# Side-chain swaps in a nanobody against a Streptomyces anti-sigma factor antagonist

The target, an anti-sigma factor antagonist from Streptomyces (possibly one domain of it): MTEPLSLSVHHADGPLALLRVEGELDLETAPTLRSRGLELMDAGRHHLVLDLAPVPFCDSSGLNAFINLLRHAGEHNGSLTLAAPPHSLSRLLELTGVGRLIPVHASADDALAAVRAGLGGTAPEPPQESGPDAGRPQD

The starting nanobody, numbered sequentially rather than by an antibody scheme: QVQLQESGGGLVQPGGSLRLSCAASGSVGNVLSFGWYRQAPGKQRELVAAIFNNGFPLYADSVKGRFTISRDNAKNTVYLQMNSLKPEDTAVYYCTAFDADDETLYWGQGTQVTVSS

Predicted complex (target, then binder):
Amino acid sequence: MTEPLSLSVHHADGPLALLRVEGELDLETAPTLRSRGLELMDAGRHHLVLDLAPVPFCDSSGLNAFINLLRHAGEHNGSLTLAAPPHSLSRLLELTGVGRLIPVHASADDALAAVRAGLGGTAPEPPQESGPDAGRPQD
Amino acid sequence: QVQLQESGGGLVQPGGSLRLSCAASGSVGNVLSFGWYRQAPGKQRELVAAIFNNGFPLYADSVKGRFTISRDNAKNTVYLQMNSLKPEDTAVYYCTAFDADDETLYWGQGTQVTVSS
Repeated sequence: MTEPLSLSVHHADGPLALLRVEGELDLETAPTLRSRGLELMDAGRHHLVLDLAPVPFCDSSGLNAFINLLRHAGEHNGSLTLAAPPHSLSRLLELTGVGRLIPVHASADDALAAVRAGLGGTAPEPPQESGPDAGRPQD
Repeated sequence: QVQLQESGGGLVQPGGSLRLSCAASGSVGNVLSFGWYRQAPGKQRELVAAIFNNGFPLYADSVKGRFTISRDNAKNTVYLQMNSLKPEDTAVYYCTAFDADDETLYWGQGTQVTVSS
């Protein structure tokens, strides 16, 4: 019995958001991920990082969701980046060649650093919401 | 489950053009991507180009700007337009389809492309 997919937003600063994905990605859950990712991109988060560390399994339905998100990100001059994919997804990325389209990193921290470096025109200051006086709504 | 038939290969001079076609039949409704691989004598197969069901193309660096992959959904046919051909492009070209249901990469029989030096 497939558990519901859990999705939470972290490190939302300007056009960047990290979406933590927890649970299996398959035919029943992939539409939820796709819809949430599209919503974030339409709301201005054009550079989306998916943290897949809590994903134990991903099939071709999950892969298809990533392809659709990549296309949508491209329409906004944005990006889609994957962090910590499970072995099942890594196999599919190799078989289909998608790993040549979507950047993949071993960890969420590495992925965030890479995306922030690509946004390079931003002043090297802490994100607005990370300082004591700015206060993030959630840590 | 998916059958693929390539055509359009042949002998061409350096700088010339060819258009490869790949007719797909069978259980094509769940194909996530179509692709072209090539294998030169004594070399391993390499991905040349792929096109996904959302229209995104992918190209190997060695062919970017010279090759264009496209799909005619009405005919279930995938094309590879190859321009500015070089002797290094000489290979057997294979059409592929990745079926999302069985997560299997299906292969055509291949078509020879020879670019004379």

All structures and effects on binding described here were computed, not measured.

## 1. L32P/Y59L

The first step swapped the binder's Leu32, which lay in CDR1 against Leu63 and Asn64 of a target helix, and Tyr59, which had no stable contact. With L32P/Y59L, predicted association deteriorated sharply. No reliable binding mode emerged, and the parent sequence was kept. Proline may have distorted CDR1, although the two swaps were not separated.

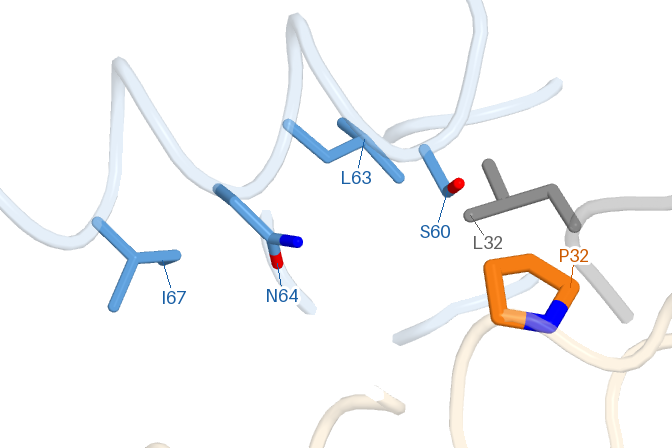
L32P near target Ser60, Leu63, Asn64 and Ile67, with the old side chain gray, the new one orange and target residues blue. Here and below, any dashes link polar atoms that lie close in one sampled model; the text follows the consensus of the predictions, so the two can differ.

## 2. F56I/A100D

In CDR2, Phe56 rested against target Leu70 and Arg71; in CDR3, Ala100 made a backbone hydrogen bond to target Ser60. Introducing F56I/A100D raised predicted affinity, and this became the parent sequence.

Ile56 met target Ile67, Asn68 and Arg71, while Asp100 hydrogen-bonded to Ser60. The binder's Phe52 gained Leu63, its Asn53 bonded to Asn64, and its Leu32 moved from Leu63 and Asn64 to Ser60, whose backbone lost a bond to binder Glu103. A compact branched side chain may fit this helix better, and a carboxylate suits a serine hydroxyl, but neither swap could be credited alone.

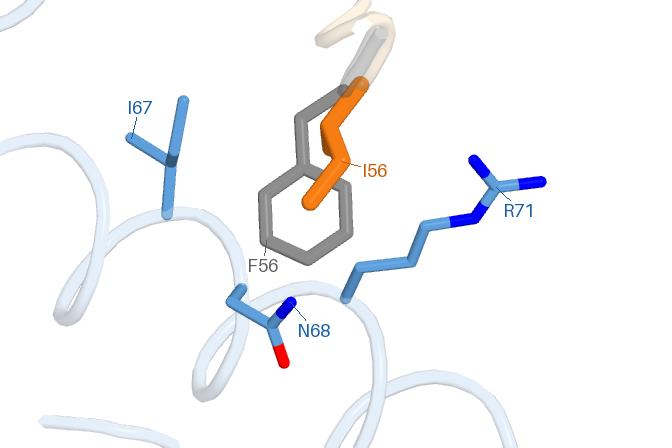
F56I beside target Ile67, Asn68 and Arg71, with the old binder superimposed on the new pose.

## 3. L32F

Binder Leu32 now touched target Ser60. As a result of L32F, computed affinity decreased greatly, and the swap was dropped. The ring reached Ser60, Leu63 and Thr96, and binder Leu47 and Leu105 gained contacts. However, binder Phe52 lost target Leu63, and the salt bridge from binder Glu103 to target Arg91 broke. In these surroundings, the ring apparently displaced interactions worth more than its own.

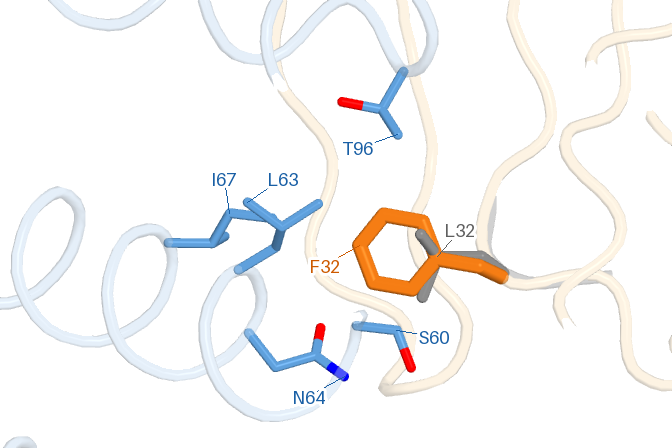
L32F among target Ser60, Leu63, Asn64, Ile67 and Thr96.

## 4. P57T

Pro57 of CDR2 had no consistent partner on the target. With P57T, modelled association seemed to hold, and the parent sequence remained. Thr57 only grazed target Leu101. As the pose shifted, binder Leu32 exchanged Ser60 for Leu63, Asn64 and Ile67, while binder Leu47 lost Gly97 and Leu101. These gains and losses may have cancelled.

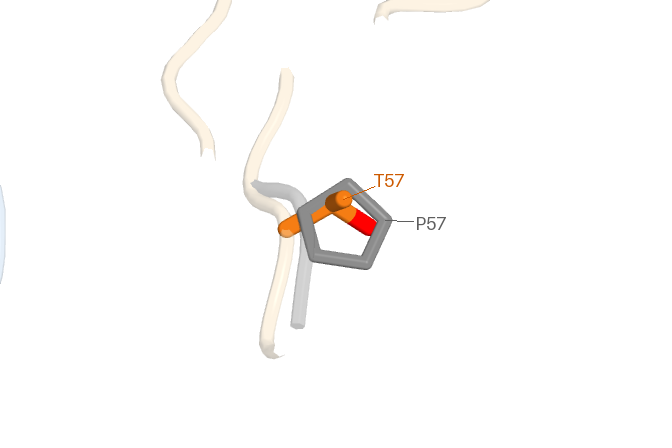
P57T, with the old binder superimposed on the new pose and no target residue near enough to draw.

## 5. F52R

Phe52 of CDR2 covered target Leu63, Ile67 and Val98. Introducing F52R lowered predicted affinity severely, and the swap was rejected. The variant could not be placed confidently, probably because these hydrophobic residues suited an apolar ring and offered nothing to offset a buried charge.

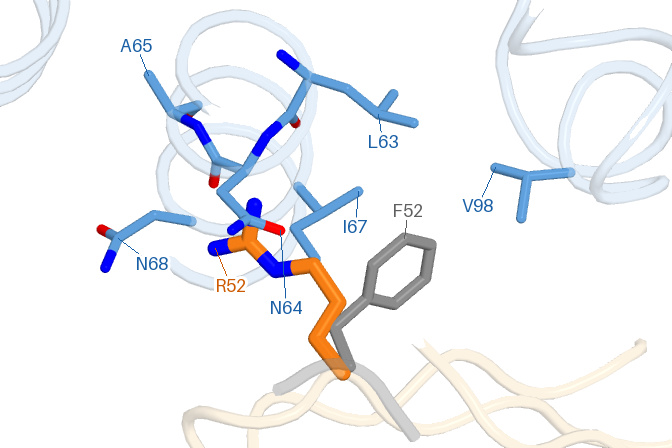
F52R superimposed on the earlier pose, with target Leu63, Asn64, Ala65, Ile67, Asn68 and Val98.

## 6. L32F/L105F

Binder Leu32 contacted target Ser60, and Leu105 of CDR3 brushed target Leu95. As a result of L32F/L105F, expected affinity fell steeply, leaving the parent sequence unchanged. Phe32 met Ser60, Leu63, Thr96 and Val98, and Phe105 lay against Leu95. The Phe52 contact with Leu63 and the salt bridge disappeared again, and binder Leu58 lost Ile67. The second ring evidently did not compensate for the first.

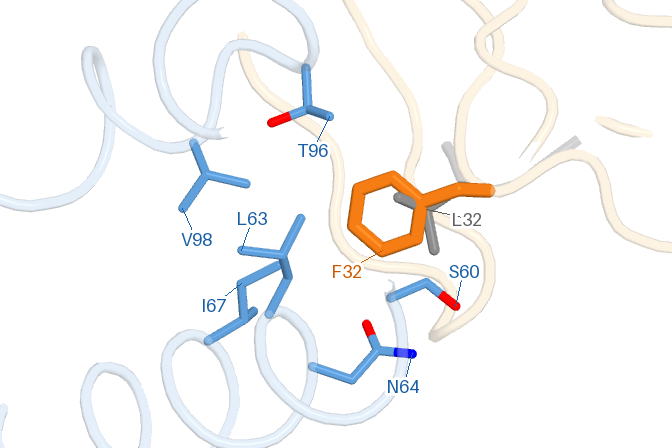
L32F with target Ser60, Leu63, Asn64, Ile67, Thr96 and Val98.

## 7. Y59D/F98W

Binder Tyr59 lightly touched target Leu101, while Phe98 of CDR3 sat against target Leu92, Leu95 and Thr96. With Y59D/F98W, predicted association deteriorated markedly, and both swaps were discarded. Asp59 made no lasting contact, and Trp98 kept the same three partners. The pose moved, with binder Phe52 trading Leu63 for Leu101 and binder Leu47 trading Gly97 and Leu101 for Arg100. Either the added bulk or the new charge could have been responsible.

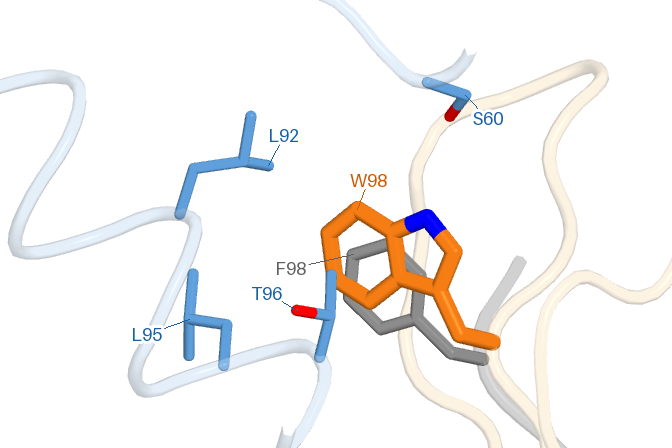
F98W with target Ser60, Leu92, Leu95 and Thr96.

## 8. F98W

This step changed only binder Phe98, the ring against target Leu92, Leu95 and Thr96. Introducing F98W greatly lowered computed affinity, so phenylalanine stayed. Tryptophan retained those partners, but the pose shifted, separating binder Phe52 from Leu63 and binder Glu103 from Arg91. The indole was probably too large for this site, which could also account for the previous step.

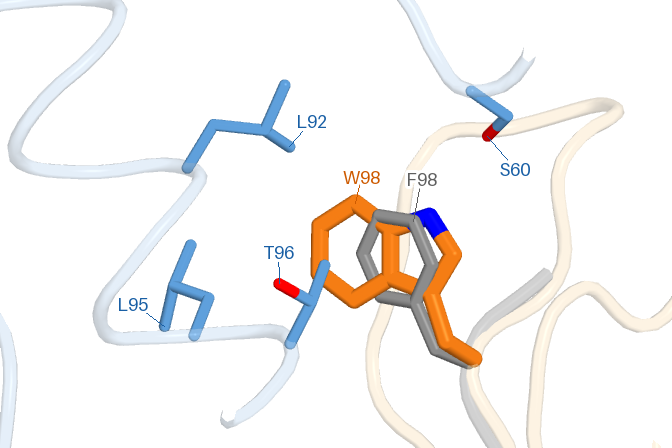
F98W with target Ser60, Leu92, Leu95 and Thr96, the old binder superimposed on the new pose.

## 9. F52Y/N54D/D100E/E103D

In the binder, Phe52 covered the hydrophobic patch around target Ile67, Asn54 touched Asn64, Asp100 bonded to Ser60, and Glu103 paired with Arg91. As a result of F52Y/N54D/D100E/E103D, predicted affinity decreased drastically, and the parent sequence stood. No dependable complex was obtained. A buried hydroxyl at 52 or a shortened reach at 103 was a plausible cause, but four simultaneous swaps prevented attribution.

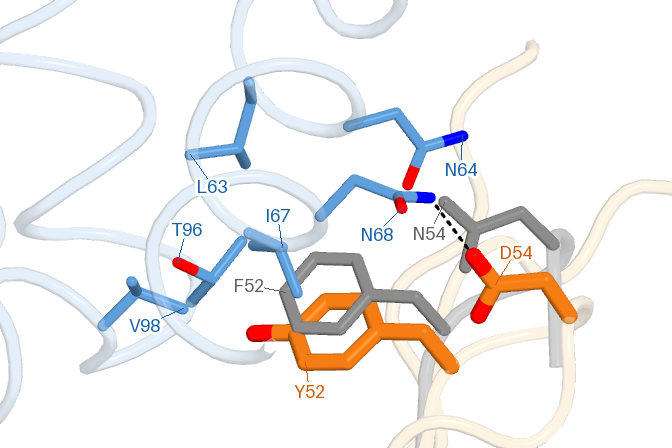
F52Y and N54D with target Leu63, Asn64, Ile67, Asn68, Thr96 and Val98.

## 10. D100E

Binder Asp100 hydrogen-bonded to target Ser60. With D100E, modelled association was essentially unchanged, and aspartate was retained. Glutamate made the same bond, suggesting that the site accepted either length of acid and that this swap alone did not explain step 9.

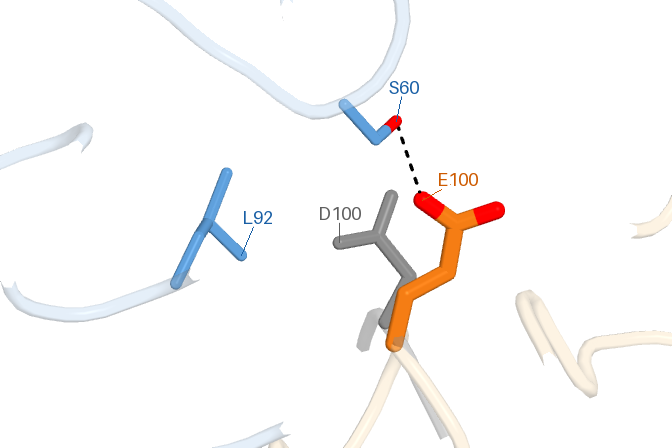
D100E with target Ser60 and Leu92.

## 11. L32R/P57M/F98W/L105I

Binder Leu32 touched target Ser60, Pro57 had no regular partner, Phe98 met Leu92, Leu95 and Thr96, and Leu105 skimmed Leu95. Introducing L32R/P57M/F98W/L105I sharply lowered expected affinity, and none was adopted. The binding mode was uncertain. F98W had already been unfavorable alone, and arginine near target Leu63 may have added to the cost.

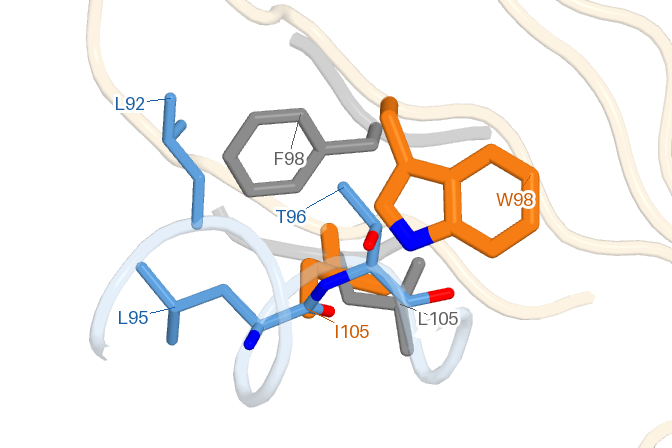
F98W and L105I superimposed on the earlier pose, with target Leu92, Leu95 and Thr96.

## 12. D101V

Asp101 of CDR3 made no persistent contact with the target. As a result of D101V, predicted affinity increased, and the variant became the parent sequence. Valine had no stable partner either, so contacts did not explain the gain. Removing one of four consecutive acidic residues may have altered the loop's conformational preferences.

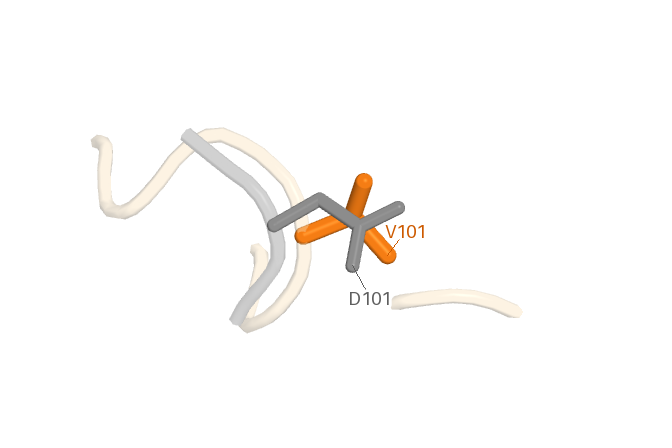
D101V, with no target residue near enough to draw.

## 13. S33D/F52G

Ser33 of CDR1 grazed target Thr96, and binder Phe52 still covered Leu63, Ile67 and Val98. With S33D/F52G, computed association deteriorated severely, and the pair was rejected. No credible pose was found. Glycine presumably left the hydrophobic patch uncovered, although a charge beside Thr96 may also have mattered.

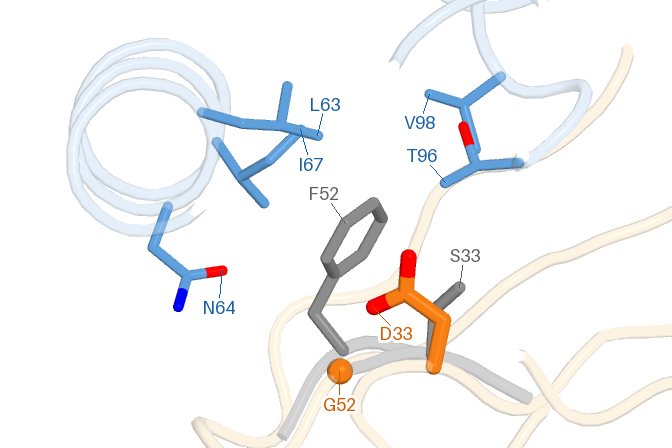
F52G and S33D superimposed on the earlier pose, with target Leu63, Asn64, Ile67, Thr96 and Val98.

## 14. L105F

Binder Leu105 made only marginal contact with target Leu95. Introducing L105F lowered predicted affinity substantially, so leucine was kept. The ring engaged Leu95 more fully, while binder Leu47, in the framework, lost target Val98. Bulk at this edge may have disturbed packing elsewhere, but so small a contact change hardly explained the decline.

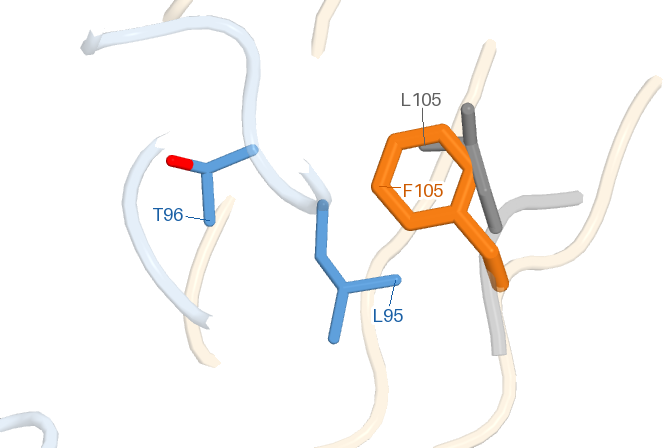
L105F with target Leu95 and Thr96.

## 15. L32F/S33L/Y59F/D102T

Binder Leu32 touched target Ser60, Ser33 and Tyr59 lightly met Thr96 and Leu101 respectively, and Asp102 had no fixed partner. As a result of L32F/S33L/Y59F/D102T, predicted affinity increased, and all four swaps were carried forward.

Phe32 lay against target Ser60, Leu63 and Asn64, Leu33 settled against Thr96, and binder Asp100 fitted more closely to Ser60. Phe59 remained peripheral, and Thr102 had no stable contact. Unlike in steps 3 and 6, the Phe52 contact with Leu63 and the salt bridge survived. Leu33 may have occupied the space by Thr96 and redirected the ring, but the accompanying swaps, or the inherited Val101, could also have contributed.

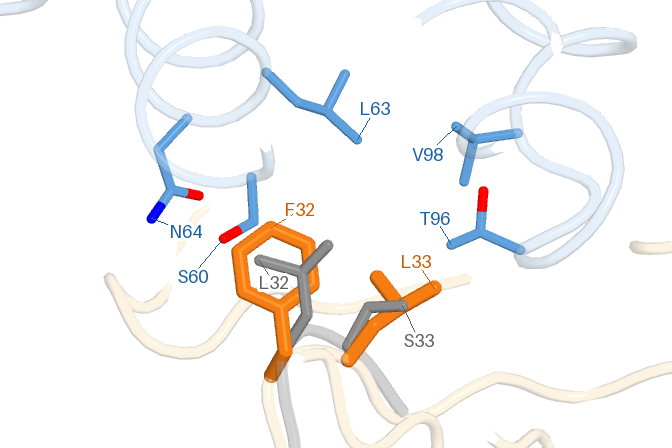
L32F and S33L with target Ser60, Leu63, Asn64, Thr96 and Val98, the old binder superimposed on the new pose.

## The resulting design and the target's preferences

The best design came from step 15 and carried L32F/S33L/F56I/Y59F/A100D/D101V/D102T. It had a confidently modelled interface and was predicted to bind far better than the starting nanobody.

Its sequence was: QVQLQESGGGLVQPGGSLRLSCAASGSVGNVFLFGWYRQAPGKQRELVAAIFNNGIPLFADSVKGRFTISRDNAKNTVYLQMNSLKPEDTAVYYCTAFDDVTETLYWGQGTQVTVSS

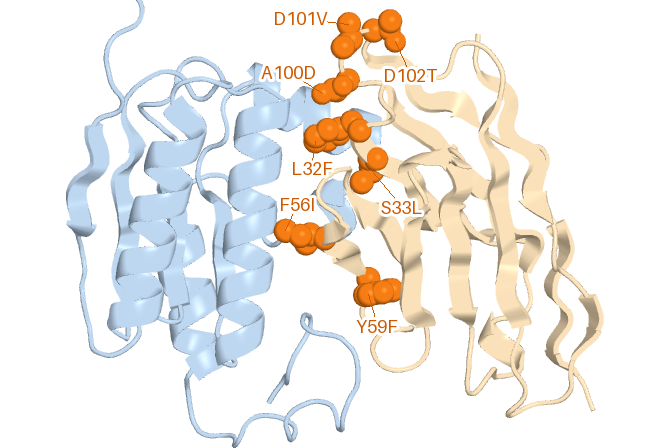
The final complex, with the target pale blue, the binder pale orange and side chains differing from the start as orange spheres.

The predictions favored a closely fitted hydrophobic core: binder Phe52 over target Leu63, Ile67 and Val98, and binder Phe98 against Leu92, Leu95 and Thr96. Aliphatic side chains surrounded it, with binder Ile56 beside Ile67, Leu33 at Thr96, and Leu47 and Leu58, never varied, covering Val98 and Leu101.

The favored polar contacts joined an acid of either length at binder position 100 to target Ser60, binder Glu103 to Arg91, Asn53 to Asn64, and Tyr37 to the Thr96 backbone. Outside these contacts, valine was preferred to aspartate at binder position 101.

The predictions argued against arginine at binder position 52, tryptophan at 98 and phenylalanine at 105, while tyrosine or glycine at 52 and proline or arginine at 32 were disfavored only in combinations. Phenylalanine at 32 depended on its context. Overall, added bulk was favored only when the existing core contacts and salt bridge were preserved.